Design review: a nanobody against a PIN domain nuclease

An asparagine at the end of a helix marks this site, with hydrophobic side chains and two loops around it. The target is the PIN domain nuclease of a toxin-antitoxin system from the Bacteroidota/Chlorobiota group. All structures and binding outcomes here are computed predictions, not laboratory measurements.

Target sequence: MPFLLDTHTFIWFINGDPNLPKGVIKEIQSLKNQCFISIASIWEIAIKSKLGKLSFSGGFDKLEEFLTENQIEILPITFNHIQTLNELDFQHRDPFDRILIAQGISEKITILTMDQNFKLYNVTVLW

Starting nanobody: EVQLLESGGGLVQPGGSLRLSCAASGRSISDFSVGWFRQAPGKGREFVATITWFIDKTYYGDSVKGRFTISRDNSKNTAYLQMNSLRAEDTAVYYCAAQKNYGGNVRDPDDYDYWGQGTQVTVSS

Modelled complex:
């Protein structure tokens, strides 16, 4: 089953954060599932690092190795995703959340997120 | 492969302080979430503290919050556990451990891949 991790879920997973539910960890690690991280989430992380809102010990350059080792694929943004985004109601305003929602709708991918705002849209979420 | 060597343990009176060190060799400590666990005689390993690898974040066991501080110095390839306001119940062998950068739980000792030999901390009056 394909899953799209939201940015917060991804950060919790990569850090081994105890707040990430064991059930979500099992879904991400299952060989039956294909996990994706949006290029938009990578962009959001880079912005927060530059603004000093995230502090890195291992550095950004180790991210690609982590993705490979955990079989997490980067989901690029396509024009079709932007078309879907352009049709979304403004139920909330976070641009990174909105592109993830658009990708989830367009690709018919379940989003792994705790964020209740995602439920306002026609996208499947799991937590 | 990384090797971990704890130091700084010893005998201390209640209310005292110790600083434990965990020196890494073979690989950079920045590649890992680094945790401290402790084991008293006849008990299992108890989570003490962790500092995560990707985004520096610290977690503490409930019994040590506010008294212990974990840190890391990547230039010295060493993690530290500053233990203040020590109590008799802190008496244990303290182990340093390293978790690879793939999704485990930093509080769960079963999710740590590399372990040091341990250093004894004894708190007695």
């Amino acid at each position: 089953m394909p899953f799209l991790l939201d940015t917060h879920t991804f950060i919790w997973f990569i850090n081994g954060d105890p707040n990430l539910p064991k059930g979500v960890i099992k879904e991400i690690q299952s060989l039956k599932n294909q996990c994706f991280i949006s290029i938009a989430s990578i962009w959001e992380i880079a912005i927060k690092s530059k603004l000093g809102k995230l502090s890195f010990s291992g550095g950004f350059d180790k991210l690609e190795e982590f993705l490979t080792e955990n079989q997490i694929e980067i989901l690029p943004i396509t024009f079709n995703h932007i078309q879907t985004l352009n049709e979304l109601d403004f139920q909330h305003r976070d641009p990174f959340d909105r592109i993830l929602i658009a990708q989830g709708i367009s690709e018919k991918i379940t989003i792994l997120t705790m964020d209740q705002n995602f439920k306002l849209y026609n996208v499947t979420v799991l937590w | 492969e990384v090797q971990l060597l704890e130091s700084g343990g010893g005998l201390v009176q209640p209310g005292g302080s110790l600083r434990l060190s965990c020196a890494a060799s073979g690989r950079s400590i920045s590649d890992f979430s680094v945790g401290w666990f402790r084991q008293a005689p006849g008990k299992g390993r108890e989570f003490v503290a962790t500092i995560t690898w990707f985004i520096d974040k610290t977690y503490y066991g409930d019994s040590v919050k506010g008294r212990f501080t974990i840190s890391r110095d990547n230039s010295k390839n060493t993690a530290y556990l500053q233990m203040n306001s020590l109590r008799a119940e802190d008496t244990a062998v303290y182990y340093c451990a390293a978790q690879k950068n793939y999704g485990g739980n930093v509080r769960d000792p079963d999710d740590y891949d590399y372990w040091g030999q341990g250093t004894q901390v004894t708190v007695s009056s």

Numbering is sequential along each chain, not by an antibody scheme. The binder's CDR2 meets that asparagine, target Asn15, while CDR1 reaches target Lys62 and CDR3 spans target Pro18 and Phe66. Each candidate mutates the incumbent, the best binder so far.

Candidate 1 makes Asn101→Gly, Asn105→Ser and Arg107→Ala in CDR3. Asn101 rests on target Phe66, and the other two on target Pro18. The predicted effect is to leave binding about as it is, so the starting design stays. Gly101 and Ser105 only graze the target, while Ala107 still meets Pro18, suggesting that the original side chains contribute little.

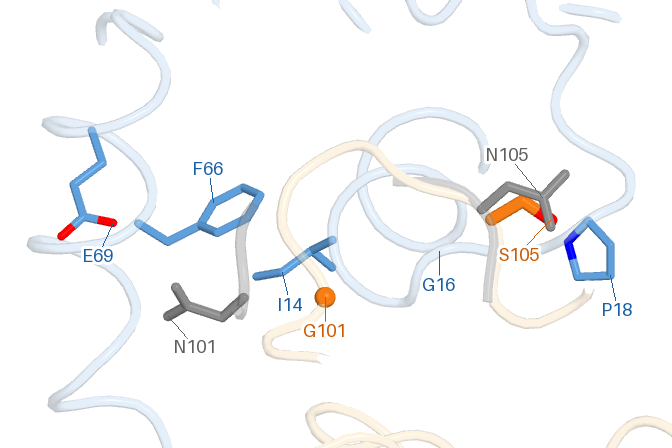
Asn101→Gly and Asn105→Ser near target Pro18 and Phe66, with old side chains gray, new ones orange and target residues blue. Each close-up shows one of several predicted models, with close polar atoms joined by dashes; the description keeps to bonds found in a majority of the models.

Candidate 2 makes Ser28→Thr in CDR1 and Lys100→Ile in CDR3, where neither original residue has a steady target contact. The modelled interface becomes neither stronger nor weaker, and the mutations are dropped. The replacements find no steady partner either, which probably explains the result.

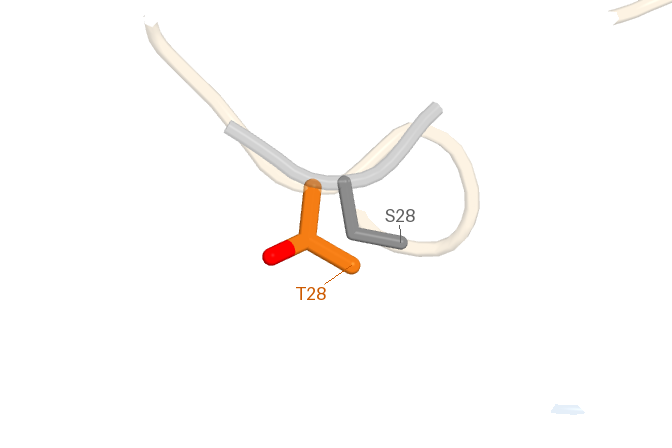
Ser28→Thr, with no target residue close enough to draw.

Candidate 3 makes Phe54→Tyr and Asp56→Glu in CDR2. Phe54 sits among target Ile14, Ile45, Phe56 and Leu63, and Asp56 hydrogen-bonds to target Ser55 and Ser57. The pair makes for an essentially unchanged binder in prediction and is not kept. Tyr54 retains much of the packing and gains a backbone bond to target Ser57, while Glu56 holds only the backbone bond to target Ser55. The hydrophobic patch appears to accept either ring.

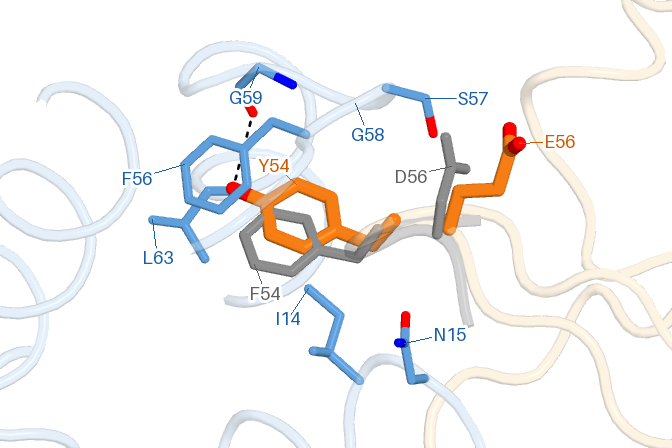
Phe54→Tyr and Asp56→Glu near target Ile14, Phe56, Ser57 and Leu63.

Candidate 4 combines Ser28→Thr, Lys57→Ser and Asn101→Gly. Ser28 has no steady partner, Lys57 in CDR2 forms a salt bridge with target Asp17, and Asn101 lies against target Phe66. This variant is predicted to bind about as well as the incumbent, which stays. The new Ser57 and Gly101 merely brush target Asn15 and Ile14, respectively. The salt bridge seems dispensable, though new CDR2 hydrogen bonds to target Ser55 and Ser57 may compensate.

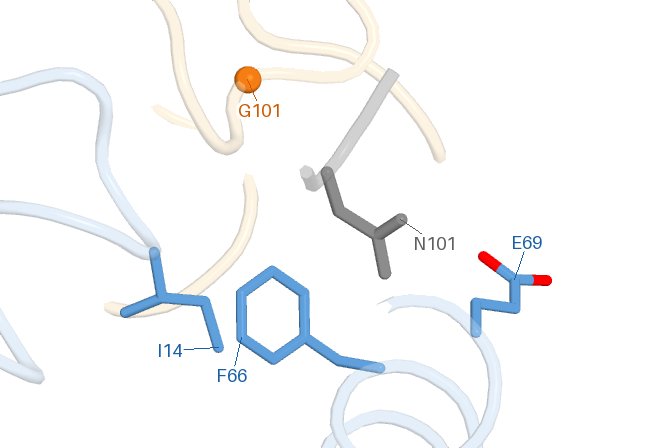
Asn101→Gly near target Ile14, Phe66 and Glu69.

Candidate 5 makes Phe54→Arg, at the hydrophobic patch, and Tyr102→Asp, where CDR3 leans on target Asn70. Predicted affinity falls sharply, and the candidate is discarded. The binder can no longer be placed reliably, so its contacts are unknown. Burying a charge among hydrophobic side chains is a plausible cost, but the two mutations cannot be separated.

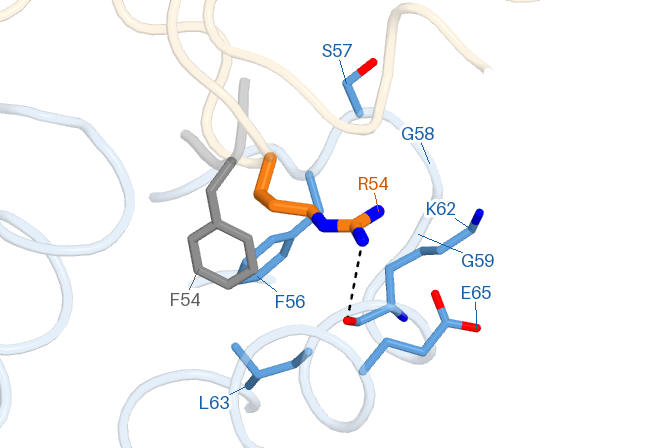
Phe54→Arg near target Phe56, Lys62 and Leu63.

Candidate 6 makes Tyr102→Lys, Asn105→Ser and Asp111→Asn in CDR3. Tyr102 touches target Asn70, Asn105 touches target Pro18, and Asp111 has no steady contact. Engagement is predicted to be enhanced, and this becomes the incumbent. The Lys102 backbone hydrogen-bonds to target Gln29, Ser105 makes only glancing contact, and Asn111 remains without a partner. Binder Lys100 gains a salt bridge to target Glu65. The loop may be better seated, though no single mutation can take the credit.

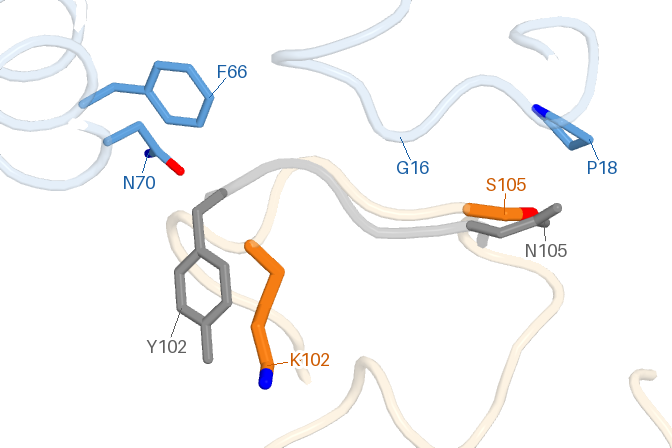
Tyr102→Lys and Asn105→Ser near target Gly16, Pro18, Phe66 and Asn70.

Candidate 7 makes Asn101→Gly and Arg107→Ala. Asn101 now lies against target Phe66 and Glu69, with a backbone bond to target Asn70, and Arg107 rests on target Pro18. The mutations leave computed binding much as it is and are not kept. Gly101 has only faint contacts and Ala107 still reaches Pro18, so again neither larger side chain seems necessary.

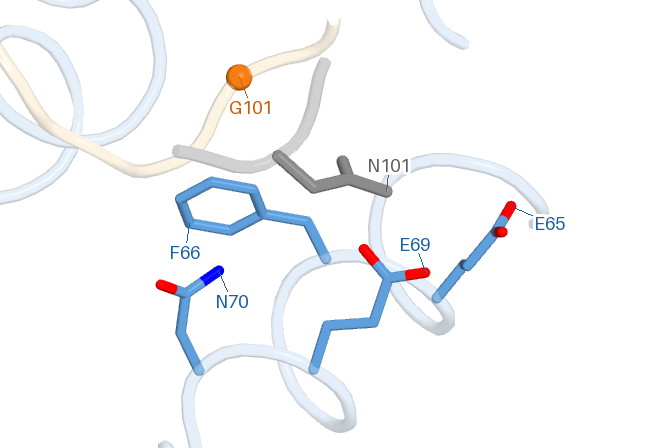
Asn101→Gly near target Glu65, Phe66, Glu69 and Asn70.

Candidate 8 makes Phe54→Asn and Gly103→Asp. Phe54 nestles against target Ile14, Phe56 and Leu63, while Gly103 in CDR3 skims a surface that includes target Phe13, Ile25 and Phe66. The modelled interface becomes far weaker, and the incumbent stands. No dependable binding arrangement emerges. Losing the ring could be responsible, as could putting a carboxylate beside hydrophobic residues.

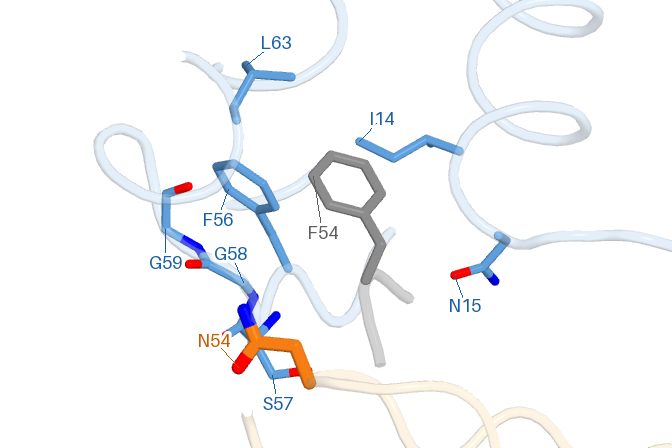
Phe54→Asn, overlaid on the earlier design's pose, near target Ile14, Phe56 and Leu63.

Candidate 9 makes Asp31→Met in CDR1 and Tyr59→Ala in CDR2. Asp31 forms a salt bridge with target Lys62, and Tyr59 hydrogen-bonds to target Asp17 while covering target Pro18. These make for a far worse predicted binder and are dropped. The model settles on no trustworthy placement, perhaps because two separate anchors disappear together.

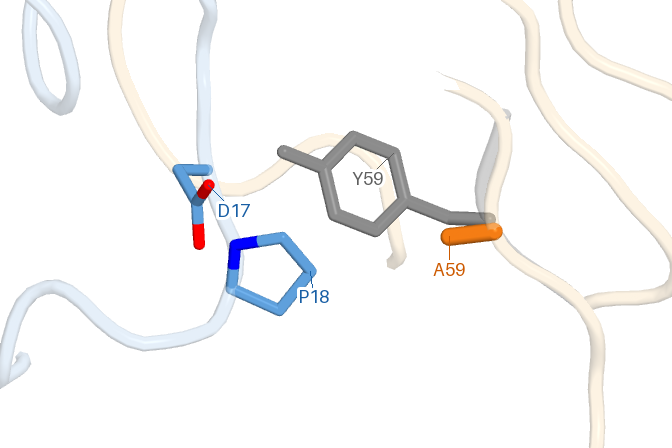
Tyr59→Ala, overlaid on the earlier design's pose, near target Asp17 and Pro18.

Candidate 10 makes Asp31→Gly and Tyr59→His, replacing the same partners of target Lys62, Asp17 and Pro18. The variant is expected to bind far less avidly than the incumbent and is discarded. Its position on the target is again uncertain. Glycine cannot form the salt bridge, and histidine may lack tyrosine's reach, but either loss could dominate.

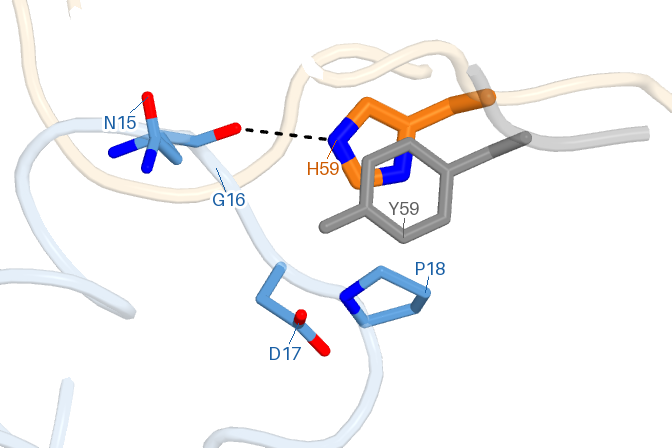
Tyr59→His near target Asn15, Asp17 and Pro18.

Candidate 11 makes Asp31→Arg, opposite target Lys62, and Gly104→Tyr, where CDR3 passes lightly over target Gly16, Ile25 and Gln29. Computed affinity drops steeply, so neither is kept. Arg31 touches Lys62 without a salt bridge, Tyr104 rests on Gln29, and binder Lys100 loses target Glu65. Reversing the charge beside a lysine is a likely cost, although replacing a flexible glycine may also disturb CDR3.

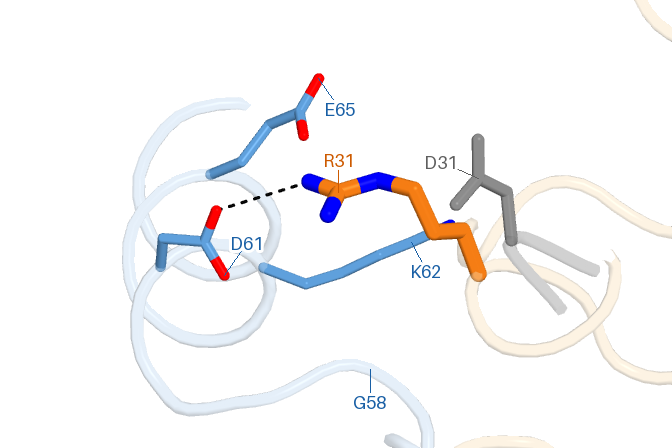
Asp31→Arg near target Asp61, Lys62 and Glu65.

Candidate 12 makes Ile55→Tyr and Gly103→Leu. Ile55 in CDR2 contacts target Ile11 and Leu54, with a backbone bond to target Asn15, while Gly103 only skims the surface. Engagement is predicted to be impaired, and the incumbent stays. Tyr55 reaches additional target residues, Ile45 and Phe56, and Leu103 meets target Phe66. However, binder Lys57 and Lys102 lose their links to target Asp17 and Gln29, respectively. The added bulk may gain packing by displacing the loops.

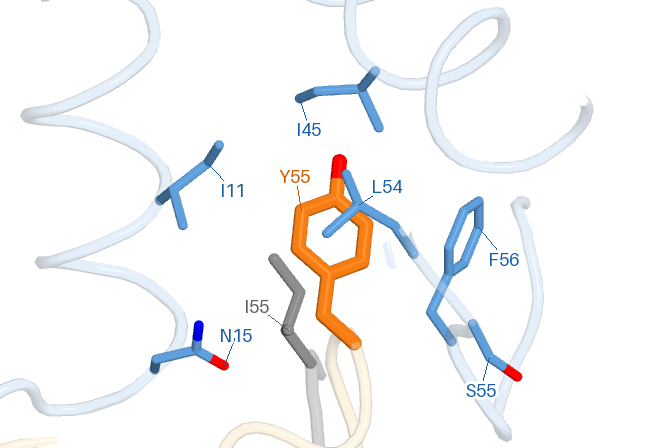
Ile55→Tyr near target Ile11, Ile45, Leu54 and Phe56.

Candidate 13 makes Asp31→Gly and Ser105→Arg. Asp31 pairs with target Lys62, and Ser105 grazes target Gly16, Pro18 and Ile25. The predicted effect is to weaken binding, and both are dropped. Gly31 scarcely reaches Lys62. Arg105 hydrogen-bonds to the backbone of target Pro18 and Leu20 but brings its positive charge near target Lys22, and CDR3 loses bonds to target Glu65 and Gln29. Lost attraction and added repulsion may outweigh the new bonds.

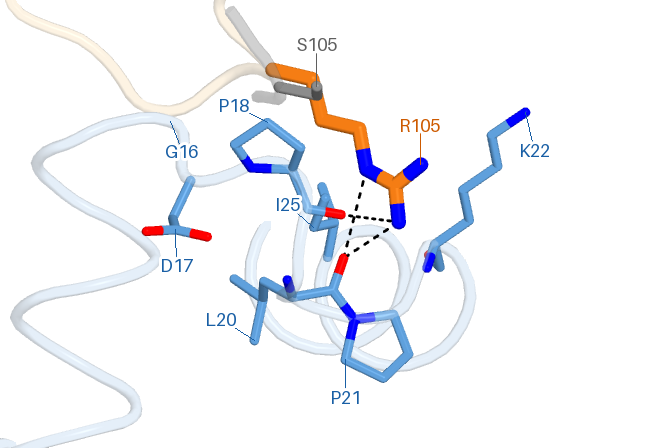
Ser105→Arg near target Pro18, Leu20 and Lys22.

Candidate 14 makes Ile55→Leu and Asn101→Gly. Ile55 lies against target Ile11 and Leu54, and Asn101 against target Phe66 and Glu69. The modelled interface becomes stronger, giving a new incumbent. Leu55 trades target Ile11 for Phe56 and pairs backbone to backbone with target Ser55, while Gly101 keeps only light contacts. Leucine's different branching may suit this target loop. Earlier candidates containing Gly101 change little, which points toward Leu55 without isolating it.

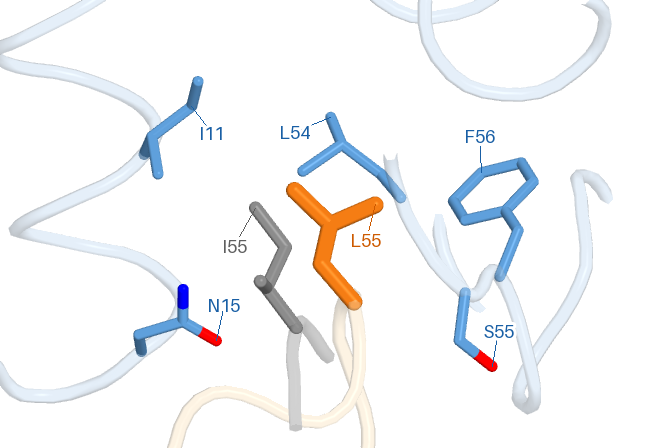
Ile55→Leu near target Ile11, Leu54, Ser55 and Phe56.

Candidate 15 makes Asp56→Thr and Lys57→Ser. Asp56 hydrogen-bonds to target Ser55 and Ser57, and Lys57 by now only brushes target Asn15 and Asp17. The pair makes for a far better predicted binder and is kept. Thr56 has little contact, but binder Ser57 hydrogen-bonds to target Asn15. The backbones of binder Trp53 and Phe54 gain bonds to target Ser57, and that of binder Leu55 to target Asn15. The new side chains may let CDR2 settle more closely. Lys57→Ser brings no gain in candidate 4, so any benefit from it probably depends on the accompanying mutations.

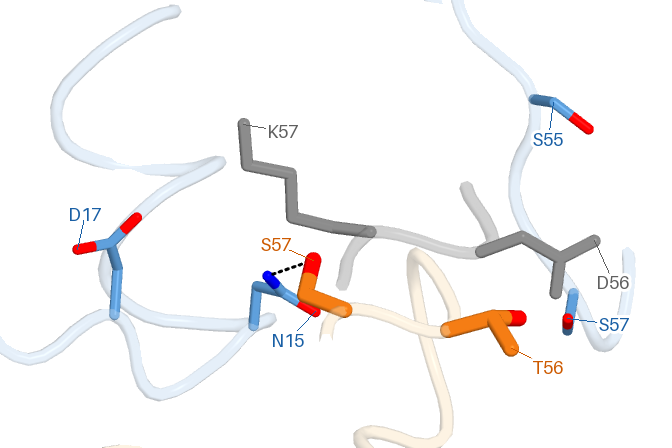
Asp56→Thr and Lys57→Ser near target Asn15, Asp17, Ser55 and Ser57.

The best design overall is candidate 15, predicted to bind far better than the start. It carries Ile55→Leu, Asp56→Thr, Lys57→Ser, Asn101→Gly, Tyr102→Lys, Asn105→Ser and Asp111→Asn, and its interface is modelled with confidence.

Final sequence: EVQLLESGGGLVQPGGSLRLSCAASGRSISDFSVGWFRQAPGKGREFVATITWFLTSTYYGDSVKGRFTISRDNSKNTAYLQMNSLRAEDTAVYYCAAQKGKGGSVRDPDNYDYWGQGTQVTVSS

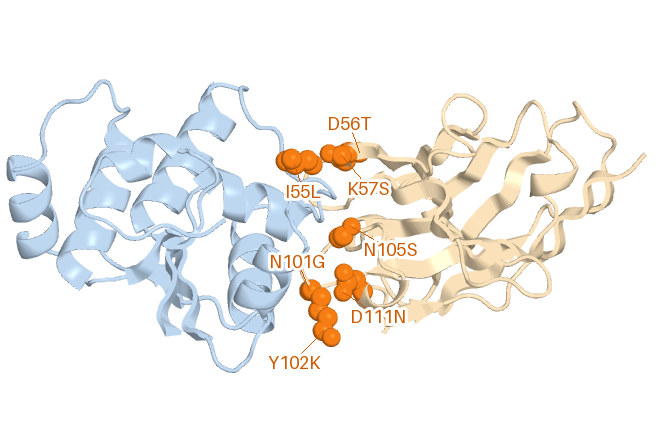
The whole final complex, with the target pale blue, the binder pale orange and side chains that differ from the start as orange spheres.

The predictions favor a binder whose CDR2 combines hydrophobic packing with hydrogen bonds around target Asn15. Binder Trp53, an aromatic ring at 54 and leucine at 55 cover target Ile14, Leu54 and Phe56, and small polar residues at binder 56 and 57 do best as a pair. Binder Asp31, facing target Lys62, and Tyr59, facing target Asp17 and Pro18, are worth keeping: every candidate replacing either fares worse, though always with another mutation present.

In CDR3, the favored design has Lys100 paired with target Glu65, backbone bonds to target Gly16, Gln29 and Asn70, and the jointly introduced Lys102, Ser105 and Asn111. Binder positions 101 and 107 tolerate small residues. On the evidence of combined mutations, the predictions argue against a charged or small polar residue at 54, replacing the glycines at 103 and 104, tyrosine at 55, and arginine at 31 or 105, where it faces a target lysine.